# A minibinder for a twin-arginine translocation pathway signal protein

The target was the protein annotated as twin-arginine translocation pathway signal, from Lactobacillaceae, or possibly one domain of it.

Target sequence: MADEQNALVLYFSWSGNTKRAAQQVQRLSGADIEEIQPVVPYSSDYQAAGKRAEGEKDQAIHPEIRPLTSDLTAYDVIYVGFPTWWYQPPMIIHSLFEQNDFKGKRIIPFVTSASSSVTDSVPVLQQLATAAGAELEQGFTANKPRIIEKYFK

Starting binder sequence: SGKEKIAWIRRQVEKDDGLRVGGLDDIEYDPESAAIEAEVKSMGVASMTREELIKFINATLDQAERGEISAERARKTIQFALRFWREAQEAAQ

Structure prediction before any mutation:
Amino acid sequence: MADEQNALVLYFSWSGNTKRAAQQVQRLSGADIEEIQPVVPYSSDYQAAGKRAEGEKDQAIHPEIRPLTSDLTAYDVIYVGFPTWWYQPPMIIHSLFEQNDFKGKRIIPFVTSASSSVTDSVPVLQQLATAAGAELEQGFTANKPRIIEKYFK
Amino acid sequence: SGKEKIAWIRRQVEKDDGLRVGGLDDIEYDPESAAIEAEVKSMGVASMTREELIKFINATLDQAERGEISAERARKTIQFALRFWREAQEAAQ
């Protein structure tokens, strides 16, 4: 009768687009929610943030994130939200999986994009989930409220 | 500067795909972006051929280089145009 799985939404947002999507996912799923915070914030300037992200990608730099306040042992399902940067997850998402224990978790990605989809991020996410001992589930492109609603119906 | 931002955007157009802009495929969630989205939607980009879309993208960048629109507006226009066009291509498949 009742769903007893506990869920957490973890998201990184630069432009605010992913934050909007994450808040809707939280409302529809009943999950708890926490923003992933880089120790060194990205500039609000597009070109500056873009150049930093390019350097992180090209040099395989995984920027440090602040410790999560959520206790991951309390959750079975983790929604992981982020924008598409350079046709993949922002490199900070590598840091998320490296700095925390996701073993045994079900990972549901939701990705925001201007012109692409969650499929661009799947190869990297599958590598991260496999290395963590987690199960990557089919995610969704969270660009529109109707798409998010459809996923939860 | 605006000219440097335009040059950077122009370099990010993916030649292999011919229809992708590298960098942050991420648009600010604000009223200006919403207005640009509505304007681009009204231009009928979804019905363009690939060649027409490439010409539209280059024309948008040329406008920014001439100072007729900001680099930021040009970037958002291109990103929304690519979204609408790709959505239409996927719907046709």

All structures and outcomes described here came from computation, not from experiment.

## 1. Leu24Ala

With Leu24Ala in place, the binder was predicted to bind far more loosely than the starting design, which remained the baseline. Leu24 lay in a binder loop, nestled against target Trp14, Tyr46, Ala49, Gly50 and Trp85, and its backbone formed a hydrogen bond to Tyr46. The alanine variant could not be placed reliably on the target. A methyl group was probably too small to fill this largely aromatic pocket.

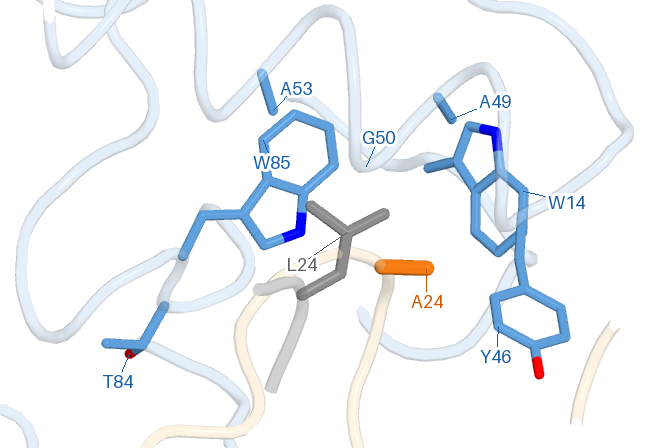
Leu24Ala, with the old side chain in gray, the new one in orange, and target residues including Trp14, Tyr46 and Trp85 in blue. Dashes in these pictures mark polar contacts in a single prediction; the text goes by what most predictions agree on, which may be fewer bonds.

## 2. Asp26Glu

The prediction placed Asp26Glu above the baseline, and the mutation was carried forward. In the same binder loop, Asp26 had rested against target Trp14 and Pro83 and hydrogen-bonded to Ser15 and Trp85. Glutamate kept these contacts and also packed against Ser15 and Trp85, although binder Asp25 lost a hydrogen bond to the backbone of target Ala114. The extra methylene may have let the carboxylate reach its partners more comfortably.

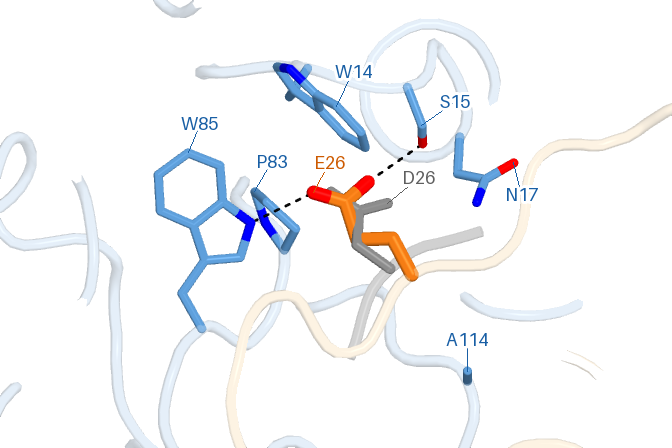
Asp26Glu among target residues including Trp14, Ser15, Pro83 and Trp85.

## 3. Tyr29Pro

The computed verdict on Tyr29Pro was a gain in binding, and this variant became the baseline. Farther along the binder loop, Tyr29 had leaned on target Arg20. Proline touched both Arg20 and Ser15 of the target, while neighboring binder Glu28 gained contact with target Trp14. Because its ring restricts the backbone, proline may have held the loop in a shape suited to this surface.

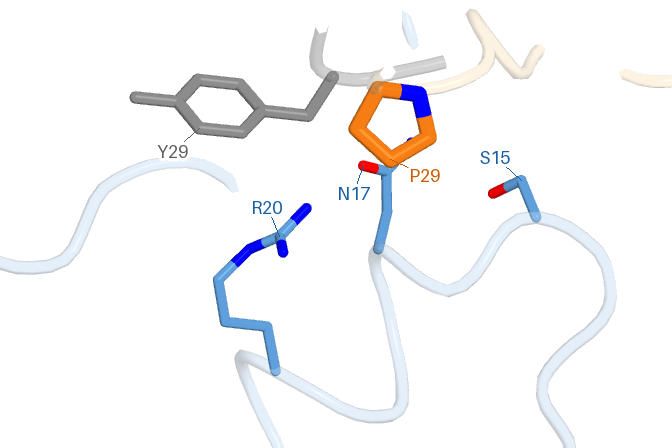
Tyr29Pro beside target Ser15, Asn17 and Arg20.

## 4. Glu4Ser

Put simply, Glu4Ser was predicted to leave the binder sticking about as before, and it was not retained. Both side chains, in the binder's first helix, only grazed target Gln47, which probably explained the indifference. A salt bridge appeared between binder Arg11 and target Glu54 without evident benefit.

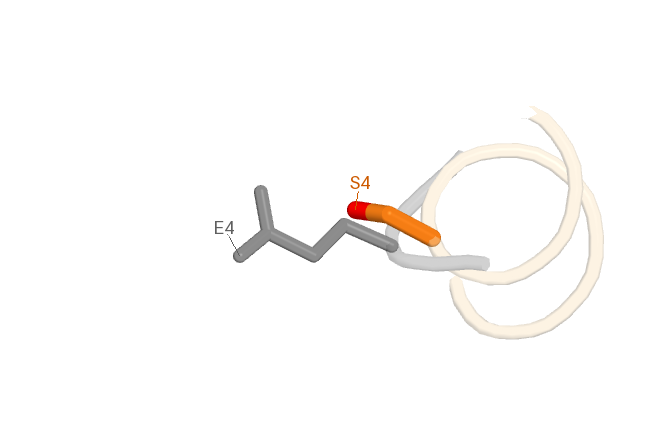
Glu4Ser, with no target residue near enough to be drawn.

## 5. Arg86Lys

Once Arg86Lys was introduced, the binder was expected to bind much as before, so the baseline stood. Arg86, in the binder's fourth helix, had lain against target Ser115. Lysine preserved that contact and added a hydrogen bond to the serine's backbone. The two long, positively charged side chains appeared largely interchangeable here.

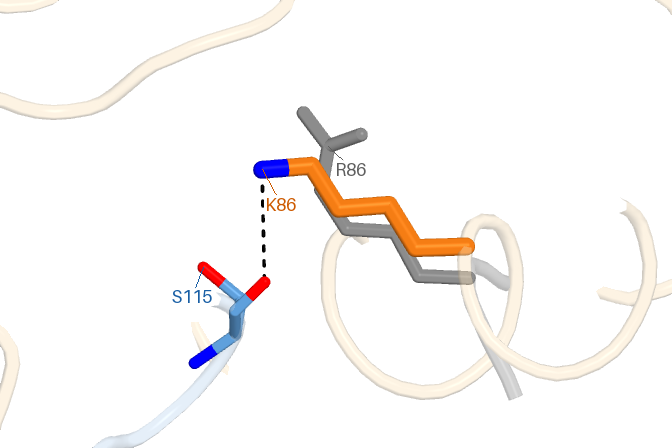
Arg86Lys next to target Ser115.

## 6. Arg20Leu and Arg86Lys

Modelling ranked the combination of Arg20Leu and Arg86Lys above the baseline, and both mutations were kept. Binder Arg20, a loop residue, had packed against target Tyr87, whereas leucine found no lasting partner. Binder Lys86 again hydrogen-bonded to the backbone of target Ser115.

In the binder's first helix, Lys5 and Lys15 gained salt bridges to target Asp45 and Glu54, respectively, and Asp16 gained a hydrogen bond to target Tyr87. Binder Val21 lost its backbone hydrogen bond to that tyrosine, and binder Asp25 its packing against target Thr84. Since Arg86Lys alone had been neutral, the gain pointed to Arg20Leu, by itself or together with the lysine. It may have acted indirectly, by letting the first helix settle differently.

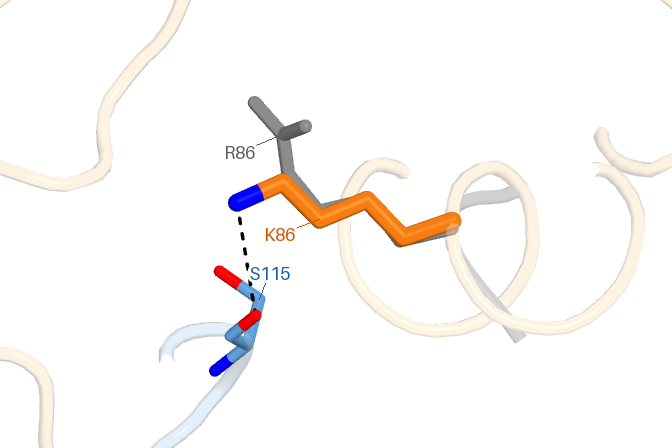
The Arg86Lys mutation of this pair, beside target Ser115.

## 7. Glu26Asp

For Glu26Asp, the predicted result was a large loss of binding, and glutamate stayed. Both acids touched target Trp14 and Pro83 and hydrogen-bonded to Ser15 and Trp85, so their direct contacts did not explain the gap. Among mixed changes elsewhere, binder Trp8 lost a hydrogen bond to target Glu54, while binder Asp25 regained one to the backbone of target Ala114. The reversal agreed with variant 2: the longer acid was preferred in both backgrounds.

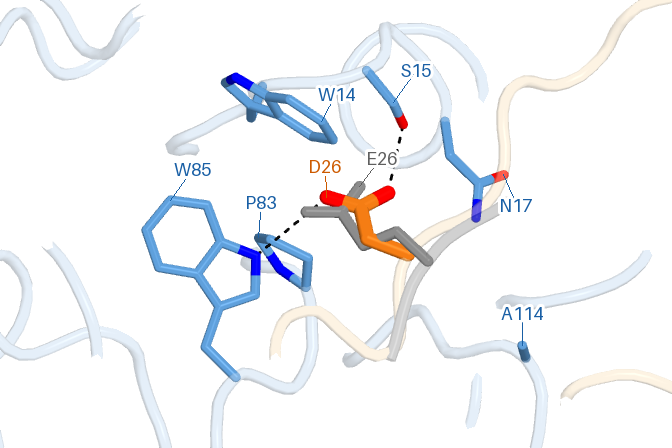
Glu26Asp with target residues including Trp14, Ser15, Pro83 and Trp85.

## 8. Asp16His

In short, Asp16His made the modelled binder stick less tightly, and it was set aside. From the binder's first helix, Asp16 had both packed against target Tyr87 and hydrogen-bonded to it. Histidine merely brushed target Trp86 and Tyr87, and binder Trp8 lost contact with target Tyr46. The compact carboxylate was plausibly a better hydrogen-bonding partner for Tyr87 than the bulkier imidazole ring.

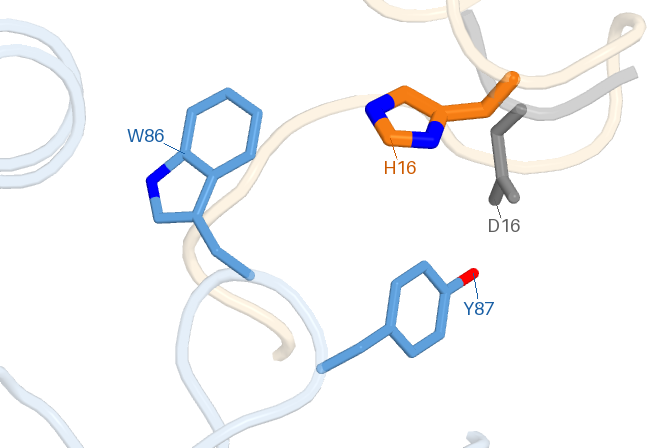
Asp16His near target Trp86 and Tyr87.

## 9. Asp16Glu and Pro29Thr

With Asp16Glu and Pro29Thr together, the binder was predicted to hold the target far more loosely, and neither was kept. Binder Glu16 gave up the aspartate's contacts with target Tyr87 and only skimmed target Trp86. Binder Pro29 had rested on target Ser15 and Asn17 in this baseline, but threonine made no persistent contact. Binder Trp8 and Glu28 also lost packing against target aromatic rings, despite some gains at binder Asp25 and Ile27. A misplaced carboxylate, a more flexible loop or both could have been responsible.

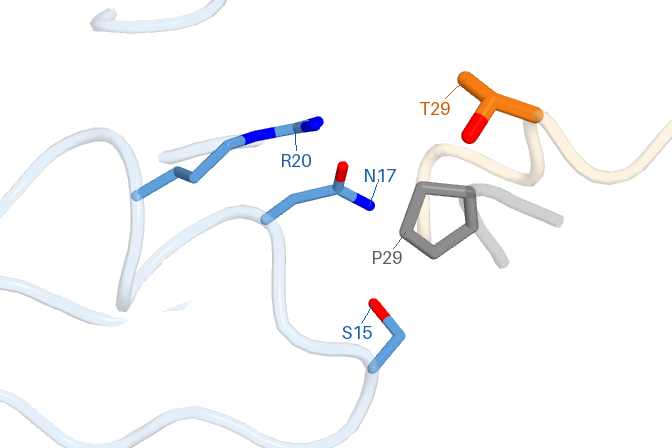
The Pro29Thr mutation of this pair, beside target Ser15, Asn17 and Arg20.

## 10. Glu26Tyr

The calculation put Glu26Tyr far below the baseline, which was retained. Tyrosine lay against target Trp14, Ser15 and Tyr46 but lacked glutamate's hydrogen bonds to Ser15 and Trp85. Binder Leu24 also lost its backbone hydrogen bond to target Tyr46, and binder Lys5 its salt bridge to target Asp45. Despite its aromatic surroundings, the site appeared to need a well-placed hydrogen-bond acceptor more than another ring.

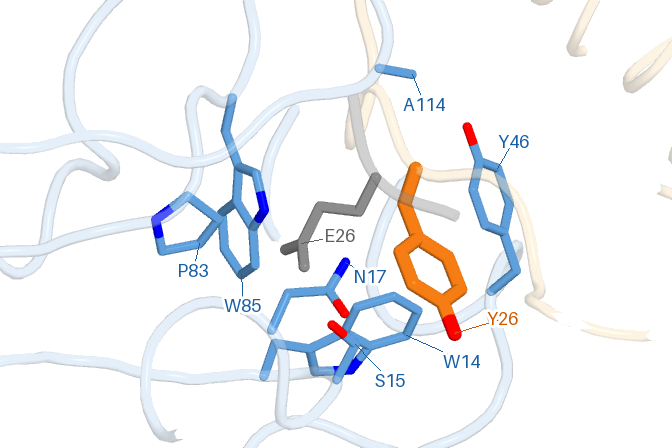
Glu26Tyr among target residues including Trp14, Ser15, Tyr46 and Trp85.

## 11. Gly23Tyr and Leu24Arg

The computed verdict on Gly23Tyr with Leu24Arg was a large loss of binding, and the pair was dropped. Binder Gly23 had formed a main-chain hydrogen bond with the backbone of target Trp86, next to the pocket filled by binder Leu24. No dependable bound arrangement emerged for the variant. Tyrosine may have crowded the loop's close approach, and arginine would have brought a charge into a largely nonpolar site, but the two effects could not be separated.

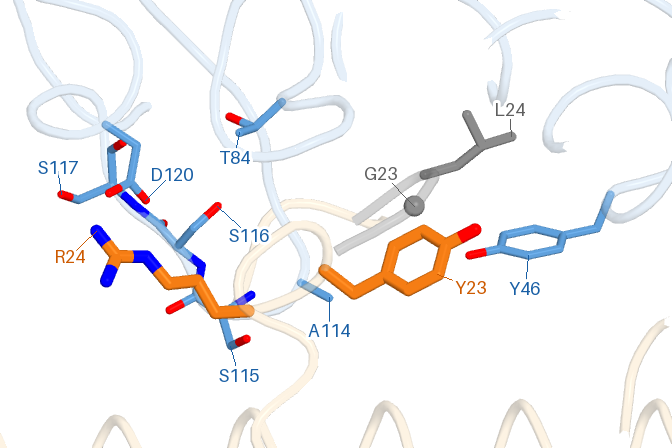
Gly23Tyr and Leu24Arg, laid onto the earlier design's pose, with target residues including Tyr46, Thr84, Ser115 and Asp120.

## 12. Asp25Glu and Glu87Arg

Put simply, Asp25Glu with Glu87Arg was expected to make the binder stick far less tightly, so the baseline stood. Binder Asp25 had made backbone-to-backbone hydrogen bonds with target Thr84 and Ala114, while its carboxylate engaged the backbone of Ser115 and Ser116 and the Ser116 side chain. Glu87, in the binder's fourth helix, had formed a salt bridge with target Lys144.

The variant's position on the target was uncertain. The longer acid may have overshot the serine-rich loop, or the arginine may have repelled Lys144, but neither mutation was examined alone.

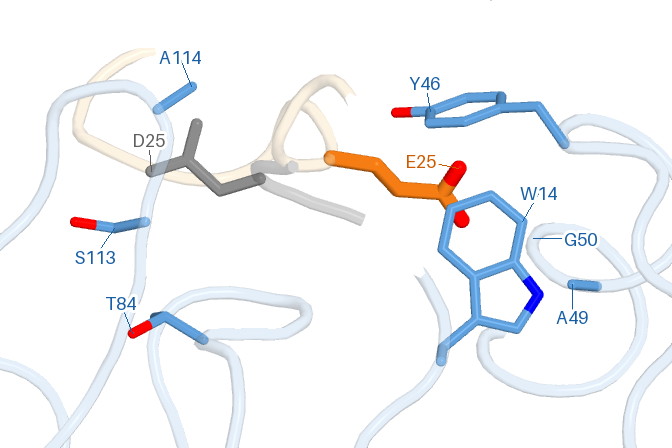
Asp25Glu, laid onto the earlier design's pose, with target residues including Thr84, Ser113 and Ala114.

## 13. Asp25Ile

Once Asp25Ile was introduced, the binder was predicted to bind far more weakly, and aspartate was kept. No trustworthy complex was obtained from which to read new contacts. Isoleucine's branched hydrocarbon side chain could not accept the hydrogen bonds that aspartate had received from target Ser115 and Ser116, so the binder probably lost a polar anchor.

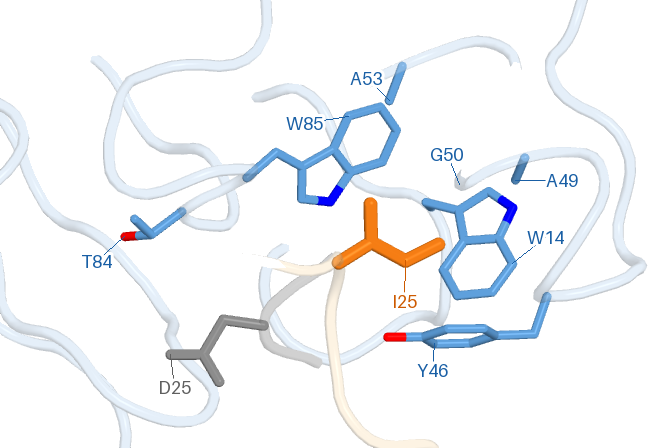
Asp25Ile with target residues including Trp14, Tyr46, Thr84 and Trp85.

## 14. Asp25Pro

Modelling placed Asp25Pro far below the baseline, and it was not carried forward. The variant had no well-defined placement on the target. Proline removed both the carboxylate and the backbone amide hydrogen, which may have disrupted the main-chain pairing with target Thr84 and Ala114 as well as the bonds to the serines. The residue that had helped at binder position 29 thus did not suit this part of the same loop.

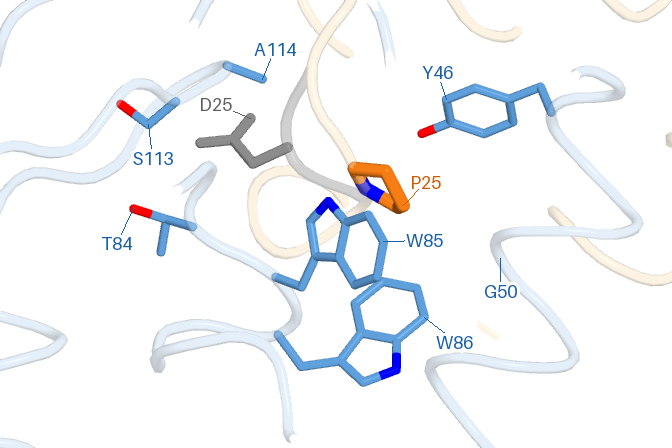
Asp25Pro with target residues including Thr84, Trp85, Ser113 and Ala114.

## 15. Arg75Ser

For Arg75Ser, the predicted result was a large loss of binding, and arginine stayed. Arg75 had reached from the binder's fourth helix to target Tyr46, a residue also contacted by binder Trp8 and Leu24. With serine, the binding geometry could not be established. The long arginine may have helped enclose the tyrosine or supported the binder's own fold, since that contact alone hardly explained so large an effect.

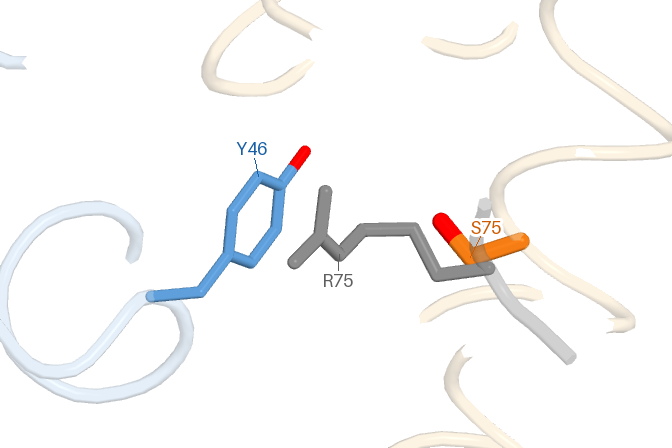
Arg75Ser beside target Tyr46.

## 16. Glu26Phe

In short, Glu26Phe made the modelled binder stick far less tightly, and the baseline was unchanged. No reliable bound structure was found. The phenyl ring could not reproduce glutamate's hydrogen bonds to target Ser15 and Trp85, and it may have been too bulky beside Trp14 and Pro83, consistent with the tyrosine variant.

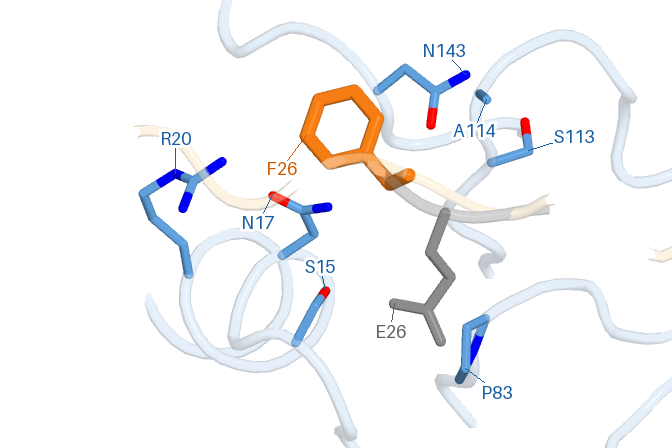
Glu26Phe, laid onto the earlier design's pose, with target residues including Ser15, Asn17, Pro83 and Ala114.

## The resulting design and the target's preferences

The best design was variant 6, which carried Arg20Leu, Asp26Glu, Tyr29Pro and Arg86Lys. It was predicted to bind far better than the starting design, and its interface was modelled with confidence.

Final binder sequence: SGKEKIAWIRRQVEKDDGLLVGGLDEIEPDPESAAIEAEVKSMGVASMTREELIKFINATLDQAERGEISAERARKTIQFALRFWKEAQEAAQ

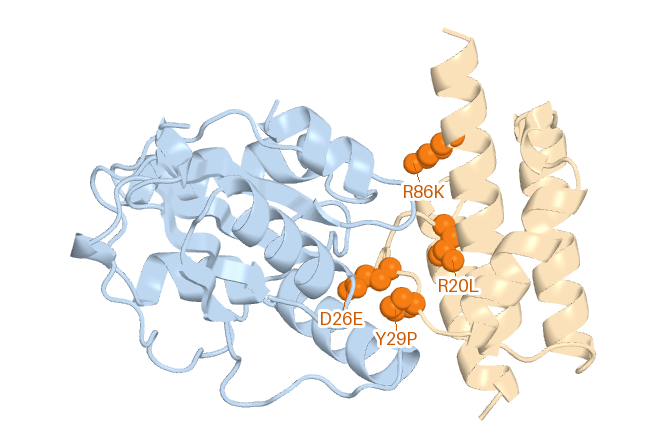
The whole final complex, with the target in pale blue, the binder in pale orange, and side chains that differ from the start as orange spheres.

The predictions favored an interface centered on binder loop residues 23 to 29. Leucine at 24 filled the pocket lined by target Trp14, Tyr46 and Trp85. Aspartate at 25 engaged the target's serine-rich loop, glutamate at 26 hydrogen-bonded to target Ser15 and Trp85, and proline at 29 probably steadied the binder loop. Outside it, the predictions favored aspartate at 16 against target Tyr87 and arginine at 75 against target Tyr46.

Binder Trp8 supplied broad aromatic packing, Gly23 a backbone hydrogen bond, and Lys5, Lys15 and Glu87 salt bridges, although none was mutated alone. Binder position 4 tolerated serine, position 86 accepted either arginine or lysine, and leucine at 20 was favored alongside Lys86 despite having no stable target contact.

The predictions disfavored shrinking binder Leu24 or Arg75, replacing Asp25 with isoleucine or proline, shortening Glu26 or making it aromatic, and putting histidine at 16. Even an acid of the same charge was no safe substitute at position 26, where a single methylene changed the predicted binding.